The target was the CoA-binding domain-containing protein from Actinomycetes, and the binder was an 85-residue minibinder. Whatever is said here about binding was predicted from a modelled interface, and structures and outcomes alike were computed, not measured.

Target sequence: MDRYAAGVVHGMGDLAEEVLAAANTIAVVGLSRDPAKAAHGVPAALQAYGFRIIPVHPVADELLGEKVYRSLSDIPEPVDVVDVFRPAPEAAGIAEQAVAIGAKALWLQQGIVSPEARAIAEGAGLDYVEDRCMAVVRAVAGISKN

Starting binder sequence: RPLSLEEIFDKFRRRIRMSPSRFERLARAAEDIIELERAAAGGRPRAEQRREFDRYLRQVGEMFGLPDDPAFRELVRDLRDLLLQ

A model of the two together, with the target as the first chain:
Amino acid sequence: MDRYAAGVVHGMGDLAEEVLAAANTIAVVGLSRDPAKAAHGVPAALQAYGFRIIPVHPVADELLGEKVYRSLSDIPEPVDVVDVFRPAPEAAGIAEQAVAIGAKALWLQQGIVSPEARAIAEGAGLDYVEDRCMAVVRAVAGISKN
Amino acid sequence: RPLSLEEIFDKFRRRIRMSPSRFERLARAAEDIIELERAAAGGRPRAEQRREFDRYLRQVGEMFGLPDDPAFRELVRDLRDLLLQ
């Protein structure tokens, strides 16, 4: 098996690094209220490095000091990346929403893979990343928007 | 006494062949991951913290082309021990 296949760095031209380098506004689906969860700490780390984080959550009103929206379609501004912290079975529906709002990329966090979400995103021309931690990619690439 | 962060990176640097600029990038990335895990530390069992830290550092190693390098694996163990003391 190719140890560096899909979802890992193969030296140059890492799509995940390119996506994050080009992004400013990240909508985070499933941003957690629980500071012990990756779904909280990862978006917080990106925010500390100057990314605009837009939380999407079913009930919370404010997360990371930002207004929370109930759905991607409620976001009143352009979104560069849709970042997903939801179970894999939900990923295809979220991919459809990311396409519908004109996002440039769909990113499934570490441990989340979906052939269905990939097909939807890539078929609509979005960049697609899966099974990667955005905070790690930022840190390794040294990306800052500050 | 346990190794300091500086001593851990000094040990790693002596074992690895890496340009100064690549070493600095790796060290900063590892420090950022330590900060990420420290911010999260207040609500998880130690075993879960260990697994998550190891998972993040494995991704760092993959991005640097070092996931199986013995020096890098020792670095991960040393950093984990420091974090979870």

Once Y to L at position 56 and F to L at position 64 were introduced, both on helix 3 of the binder, the binder was predicted to become tighter, and this candidate became the incumbent. L56 packed against the target's C133 and V136 just as Y56 had, and L64 kept the contact of F64 with the target's V140. The binder's E52 also gained a hydrogen bond to the target's Q110. The smaller, nonpolar L may simply have suited these greasy patches better than an aromatic ring, though the two replacements were not separated.

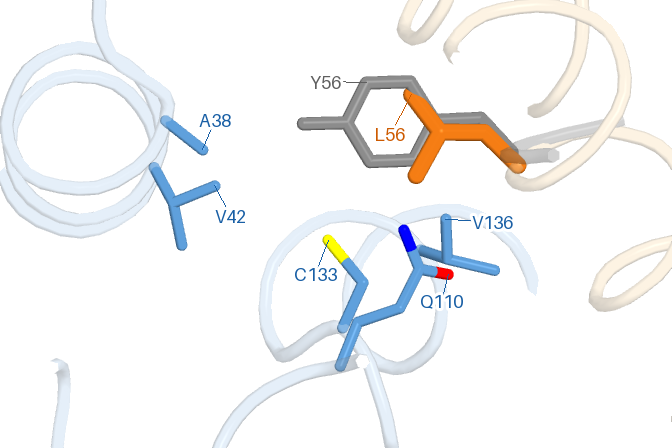
Close-up of Y to L at position 56, with the old side chain in gray, the new one in orange and the target's residues, including Q110, C133 and V136, in blue. The close-ups each come from a single predicted structure, whose polar contacts are dashed; the text follows the consensus of the predictions, so the two can differ.

After R to V at position 55, L to F at position 56 and V to T at position 60, all on helix 3, the predicted affinity for the target was far lower, and the incumbent stayed. In the incumbent, R55 lay against the target's Q110, L56 against C133 and V136, and V60 against V140. The model gave no dependable placement for the new side chains. One plausible factor was T60, which put a polar group beside nonpolar V140, but the three replacements came together and none can be singled out.

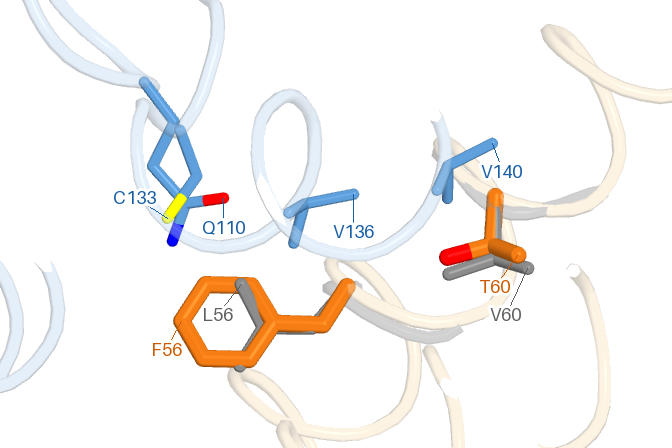
Close-up of L to F at position 56 and V to T at position 60, with the target's Q110, C133, V136 and V140.

With R to S at position 22 and E to A at position 24, on helix 2, and E to R at position 62, on helix 3, this candidate was predicted to grip the target much worse, and it was set aside. None of the original residues had a steady contact with the target, and the new ones could not be placed reliably. The contacts therefore do not explain the drop.

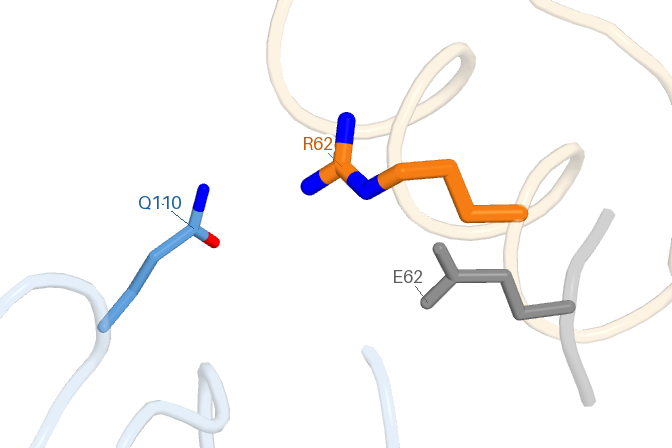
Close-up of E to R at position 62, with the target's Q110.

As for D to A at position 10 on helix 1, R to P at position 17 in a loop and A to T at position 40 on helix 2, the binder ended up binding worse by prediction, and the incumbent was kept. Positions 10 and 17 touched nothing on the target before or after. T40 still packed on the target's A36, as A40 had, but the nearby R44 lost its hydrogen bond to the backbone of A36. The larger T may have crowded this spot, although the other replacements could also have contributed.

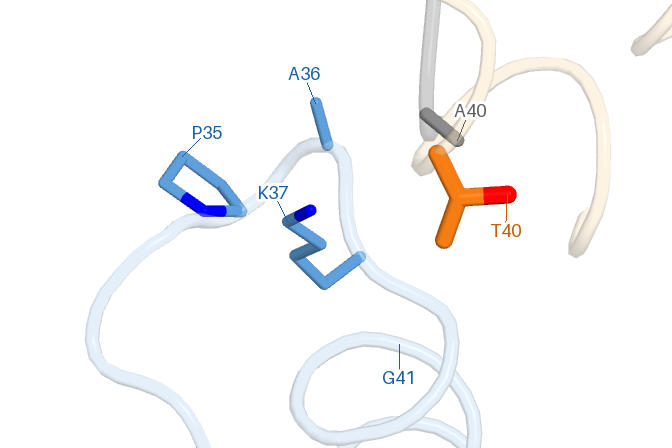
Close-up of A to T at position 40, with the target's P35, A36, K37 and G41.

A note on R to L at position 28 on helix 2, with Q to W at position 59 and M to L at position 63 on helix 3: predicted binding went down sharply, and the candidate was not carried forward. Q59 had hydrogen-bonded to the target's Q110 and to the backbone of C133, while M63 had packed on E17, V137 and V140; R28 had no steady contact. No trustworthy pose emerged for the replacements. Bulky, mostly nonpolar W probably could not stand in for the polar side chain of Q59.

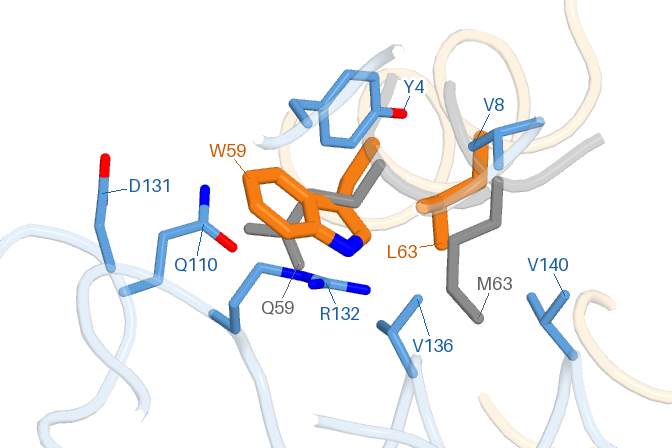
Close-up of Q to W at position 59 and M to L at position 63, with target residues including Q110, D131, R132, V136 and V140.

Once A to G at position 29 on helix 2 and P to E at position 70 on helix 4 were introduced, the binder was predicted to become weaker, so the incumbent remained. A29 had packed on the target's A139 and V140, whereas G29, with no side chain to offer, only grazed them. Position 70 had no steady contact in either version. Meanwhile R25 gained a salt bridge with the target's E17 and packing on V140, and R28 gained a hydrogen bond to the backbone of V140. With these gains beside one thinned contact, the interface does not account clearly for the decline.

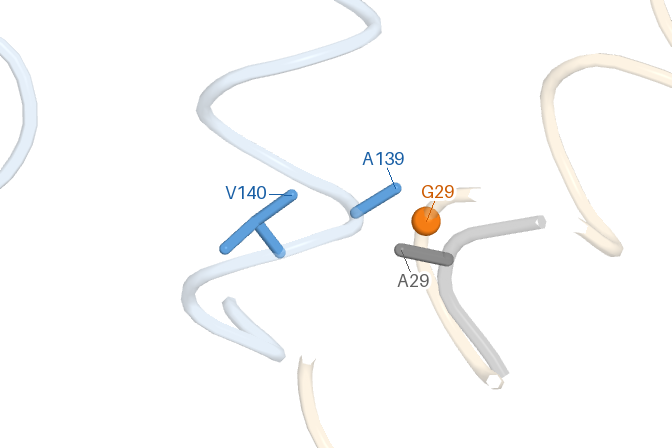
Close-up of A to G at position 29, with the target's A139 and V140.

After R to M at position 44 in a loop, M to Y at position 63 and L to F at position 64, the last two on helix 3, the predicted affinity was far lower, and the candidate was dropped. M44 lost the hydrogen bond of R44 to the backbone of A36 and made only slight contact there. Y63 formed a hydrogen bond to the target's E17 and kept V140, but gave up V137; F64 still packed on V140. The hydrogen bond from E52 to Q110 also vanished. The larger, more polar Y was possibly a poorer match than M for the nonpolar surface at V137 and V140.

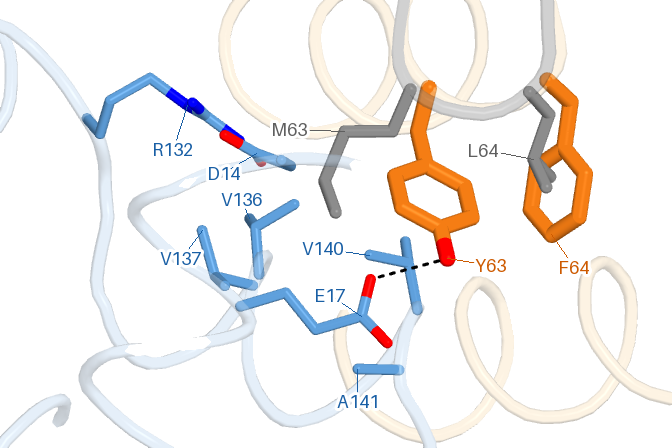
Close-up of M to Y at position 63 and L to F at position 64, with target residues including E17, V136, V137 and V140.

With E to V at position 52 and Q to I at position 59, both on helix 3, the binder was predicted to grip the target much worse, and the incumbent stood. E52 had hydrogen-bonded to the target's Q110, and Q59 to Q110 and to the backbone of C133. Neither new residue settled into a reliable pose. The side chains of V and I cannot form hydrogen bonds, so the polar contacts around Q110 were probably lost.

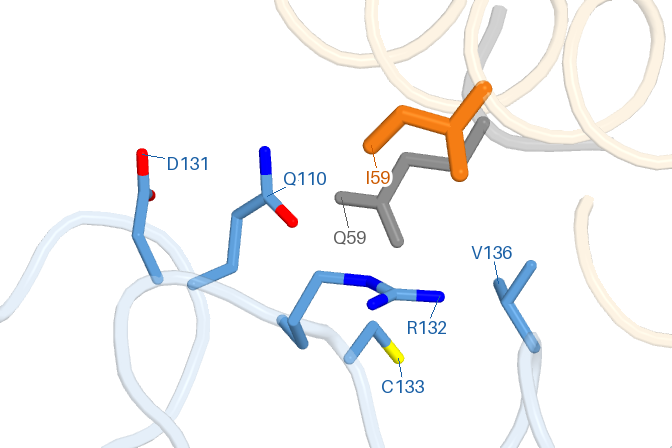
Close-up of Q to I at position 59, with the target's Q110, D131, R132, C133 and V136.

As for A to Y at position 29 on helix 2, R to N at position 44 in a loop and R to H at position 55 on helix 3, the binder ended up binding far worse in the prediction, and it was not adopted. The small A29 had sat against the target's A139 and V140, R44 had hydrogen-bonded to the backbone of A36, and R55 had packed on Q110. The model could not place the new residues with any certainty. Y29 was perhaps too large for a site filled by A, though the blame cannot be divided among the three.

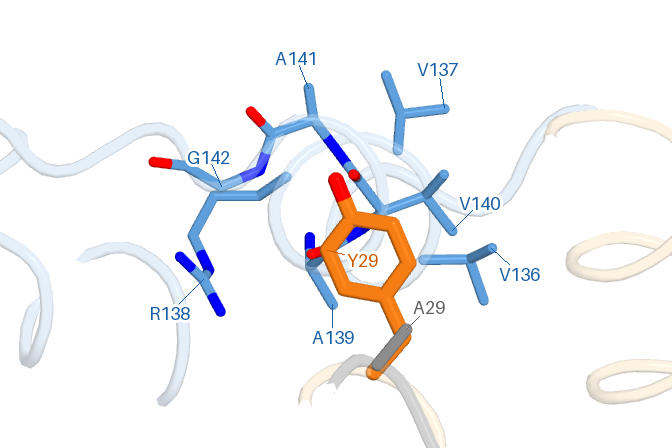
Close-up of A to Y at position 29, laid onto the earlier design's pose, with target residues including V136, R138, A139 and V140.

A note on A to D at position 40 on helix 2, with L to M at position 56 and L to A at position 64 on helix 3: predicted binding went down by a wide margin, and the incumbent was retained. D40 kept its packing on the target's A36 and added a hydrogen bond to the backbone of K37, but R44 lost its hydrogen bond to A36. M56 held V136 and let go of C133, while the short A64 no longer reached V140. The reduced nonpolar cover along helix 3 may have outweighed the new polar contact.

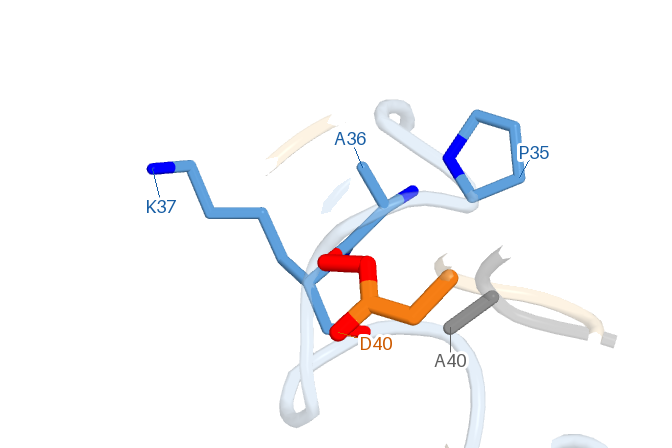
Close-up of A to D at position 40, with the target's P35, A36 and K37.

Once L to Y at position 36 on helix 2 and V to T at position 60 on helix 3 were introduced, the binder was predicted to become much weaker, and the candidate went no further. L36 had packed on the target's G41 and V42; Y36 kept V42, moved onto A135 and left G41. T60 still packed on V140, and Q59 gained packing on R132. The bulk of Y was probably awkward beside G41, but T60 may also have contributed.

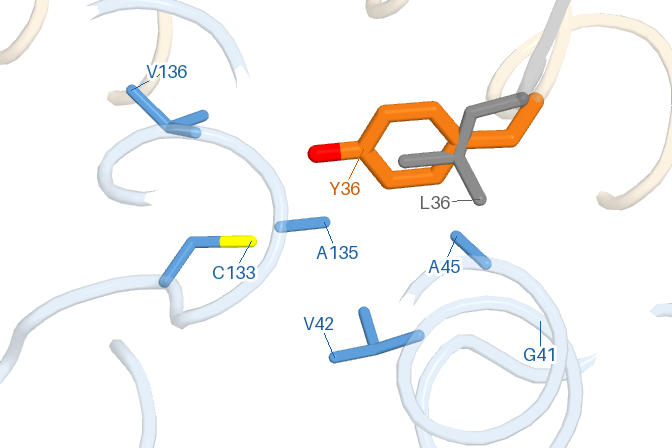
Close-up of L to Y at position 36, with the target's G41, V42, A45, C133, A135 and V136.

After A to G at position 29 and D to A at position 32, both on helix 2, and L to M at position 57 on helix 3, the predicted affinity was higher, and this candidate became the new incumbent. G29 and A32 made only light contact with the target, and the salt bridge from D32 to R138 was gone; position 57 touched nothing steadily before or after. R25 exchanged its hydrogen bond to the backbone of V140 for a salt bridge with E17 and packing on V140, and R28 gained a hydrogen bond to the backbone of V140. R44 lost its hydrogen bond to A36, and L64 its contact with V140. Similar gains at R25 and R28 had accompanied the weaker candidate with G29 and E70, so they cannot by themselves explain this improvement.

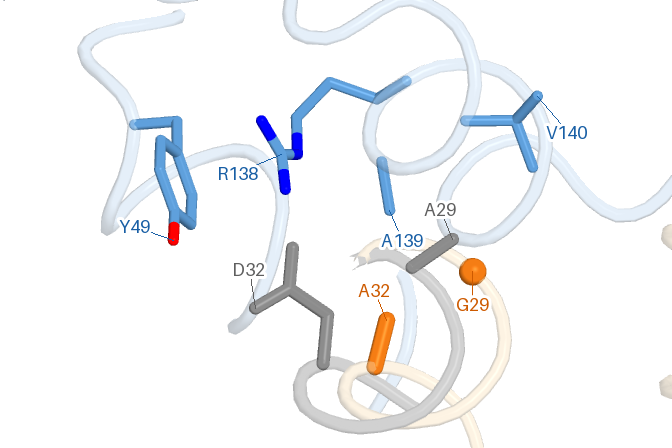
Close-up of D to A at position 32 and A to G at position 29, with the target's Y49, R138, A139 and V140.

With R to K at position 25, R to E at position 28 and G to K at position 29, all on helix 2, the binder was predicted to grip the target far worse, and the incumbent held. R25 had paired with the target's E17 and packed on V140, while R28 had hydrogen-bonded to the backbone of A139 and V140 and packed on A139 and G142. None of the new side chains found a dependable position. The reversed charge at position 28 was probably ill suited to the contacts R28 had made, but its share cannot be isolated.

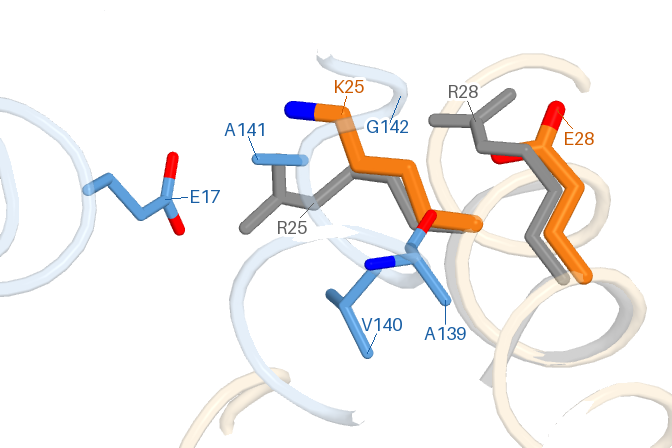
Close-up of R to E at position 28 and R to K at position 25, laid onto the earlier design's pose, with the target's E17, A139, V140, A141 and G142.

As for R to Q at position 25 and R to L at position 28 on helix 2, with L to P at position 56 on helix 3, the binder ended up binding much worse by prediction, and it was rejected. The incumbent's R25 and R28 had made the contacts just described, and L56 had packed on the target's C133 and V136. The replacements had no reliable pose. Q and L carry no charge, so the salt bridge with E17 could not have been kept, though P56 may have done harm as well.

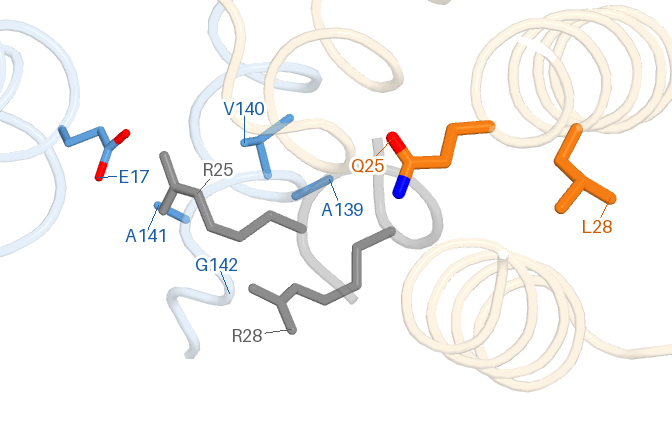
Close-up of R to L at position 28 and R to Q at position 25, laid onto the earlier design's pose, with the target's E17, A139, V140, A141 and G142.

A note on R to L at position 28, I to V at position 33 and L to Y at position 36, all on helix 2: predicted binding went down heavily, and the incumbent was unchanged. L28 merely brushed the target's A139, V33 still packed on V136, and Y36 kept V42 but again lost G41. L64 regained V140, while A40 lost A36 and L56 lost V136. The nonpolar L28 could not replace the hydrogen bonds of R28, which probably contributed to the decline.

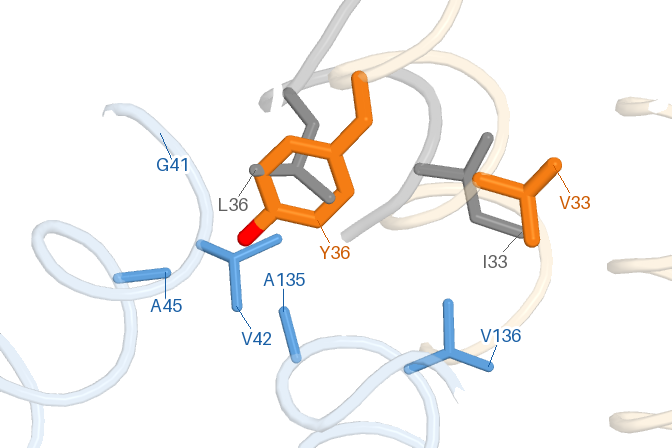
Close-up of L to Y at position 36 and I to V at position 33, with the target's G41, V42, A45, A135 and V136.

Once R to Y at position 25 on helix 2 and Q to W at position 59 on helix 3 were introduced, the binder was predicted to become far weaker, and the candidate was discarded. Y25 packed on the target's H10 and V140 but lost the salt bridge with E17. W59 packed on R132, V136 and V137, yet gave up the hydrogen bonds of Q59 to Q110 and to the backbone of D131 and C133. R28 gained packing on V140, while L56 lost V136, V60 lost V140 and M63 lost E17. The added aromatic surface apparently did not make up for the lost charge and polar contacts.

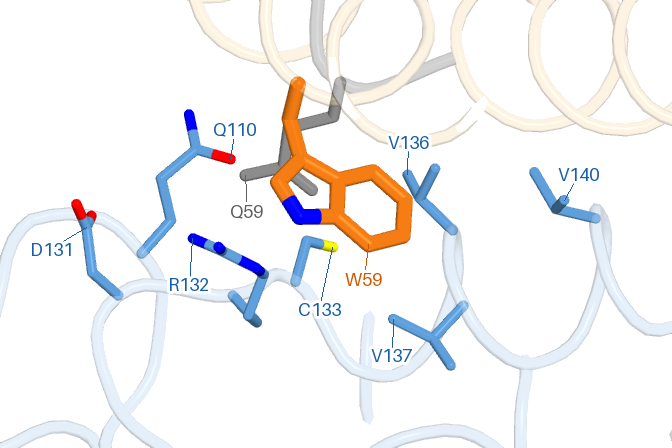
Close-up of Q to W at position 59, with target residues including Q110, D131, R132, C133, V136 and V137.

The best design overall was therefore the candidate with G29, A32 and M57, which also carried L56 and L64 from the first candidate. It was predicted to bind far better than the starting design.

Final binder sequence: RPLSLEEIFDKFRRRIRMSPSRFERLARGAEAIIELERAAAGGRPRAEQRREFDRLMRQVGEMLGLPDDPAFRELVRDLRDLLLQ

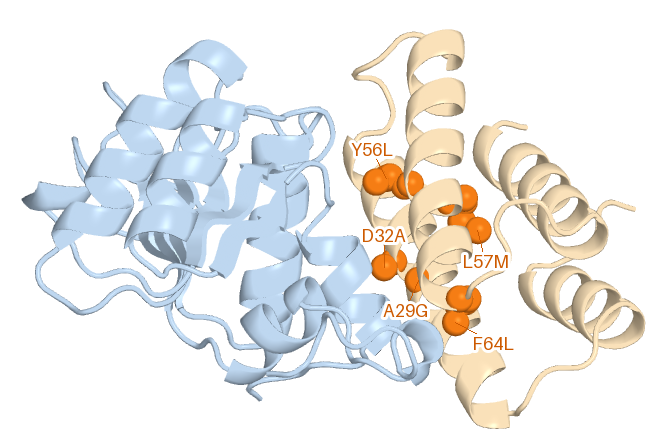
The whole final complex, with the target in pale blue, the binder in pale orange and the side chains that differ from the start as orange spheres.

Taken together, the predictions favored a binder that laid nonpolar side chains over the target's G41, V42, C133, V136, V137 and V140 and framed them with well-placed polar groups. On helix 2, they favored R at position 25, facing E17 and V140, and R at position 28, reaching the backbone of A139 and V140; every candidate that replaced either was much weaker, always alongside other changes. Position 29 called for a very small residue, since Y and K both appeared in much weaker candidates, while G appeared in one weaker candidate and in the best. L suited position 36 better than Y, and A at position 40 was preferable to T or D. I33 covered V136, but V was tried there only in company, so its effect remained open.

On helix 3, the predictions favored L at position 56, V at position 60 and M at position 63 as nonpolar contacts, Q at position 59 for its hydrogen bonds, and R at position 55 against Q110. Bulky or nonpolar replacements for Q59 were best avoided, as was T at position 60, though these too were tested only in combination. Some contacts seemed dispensable: the best design had lost the salt bridge from position 32 to R138, the hydrogen bond from R44 to A36 and the packing of L64 on V140. Finally, replacements away from the interface were not reliably harmless, as the much weaker candidate altered at positions 22, 24 and 62 showed, for reasons the contacts left open.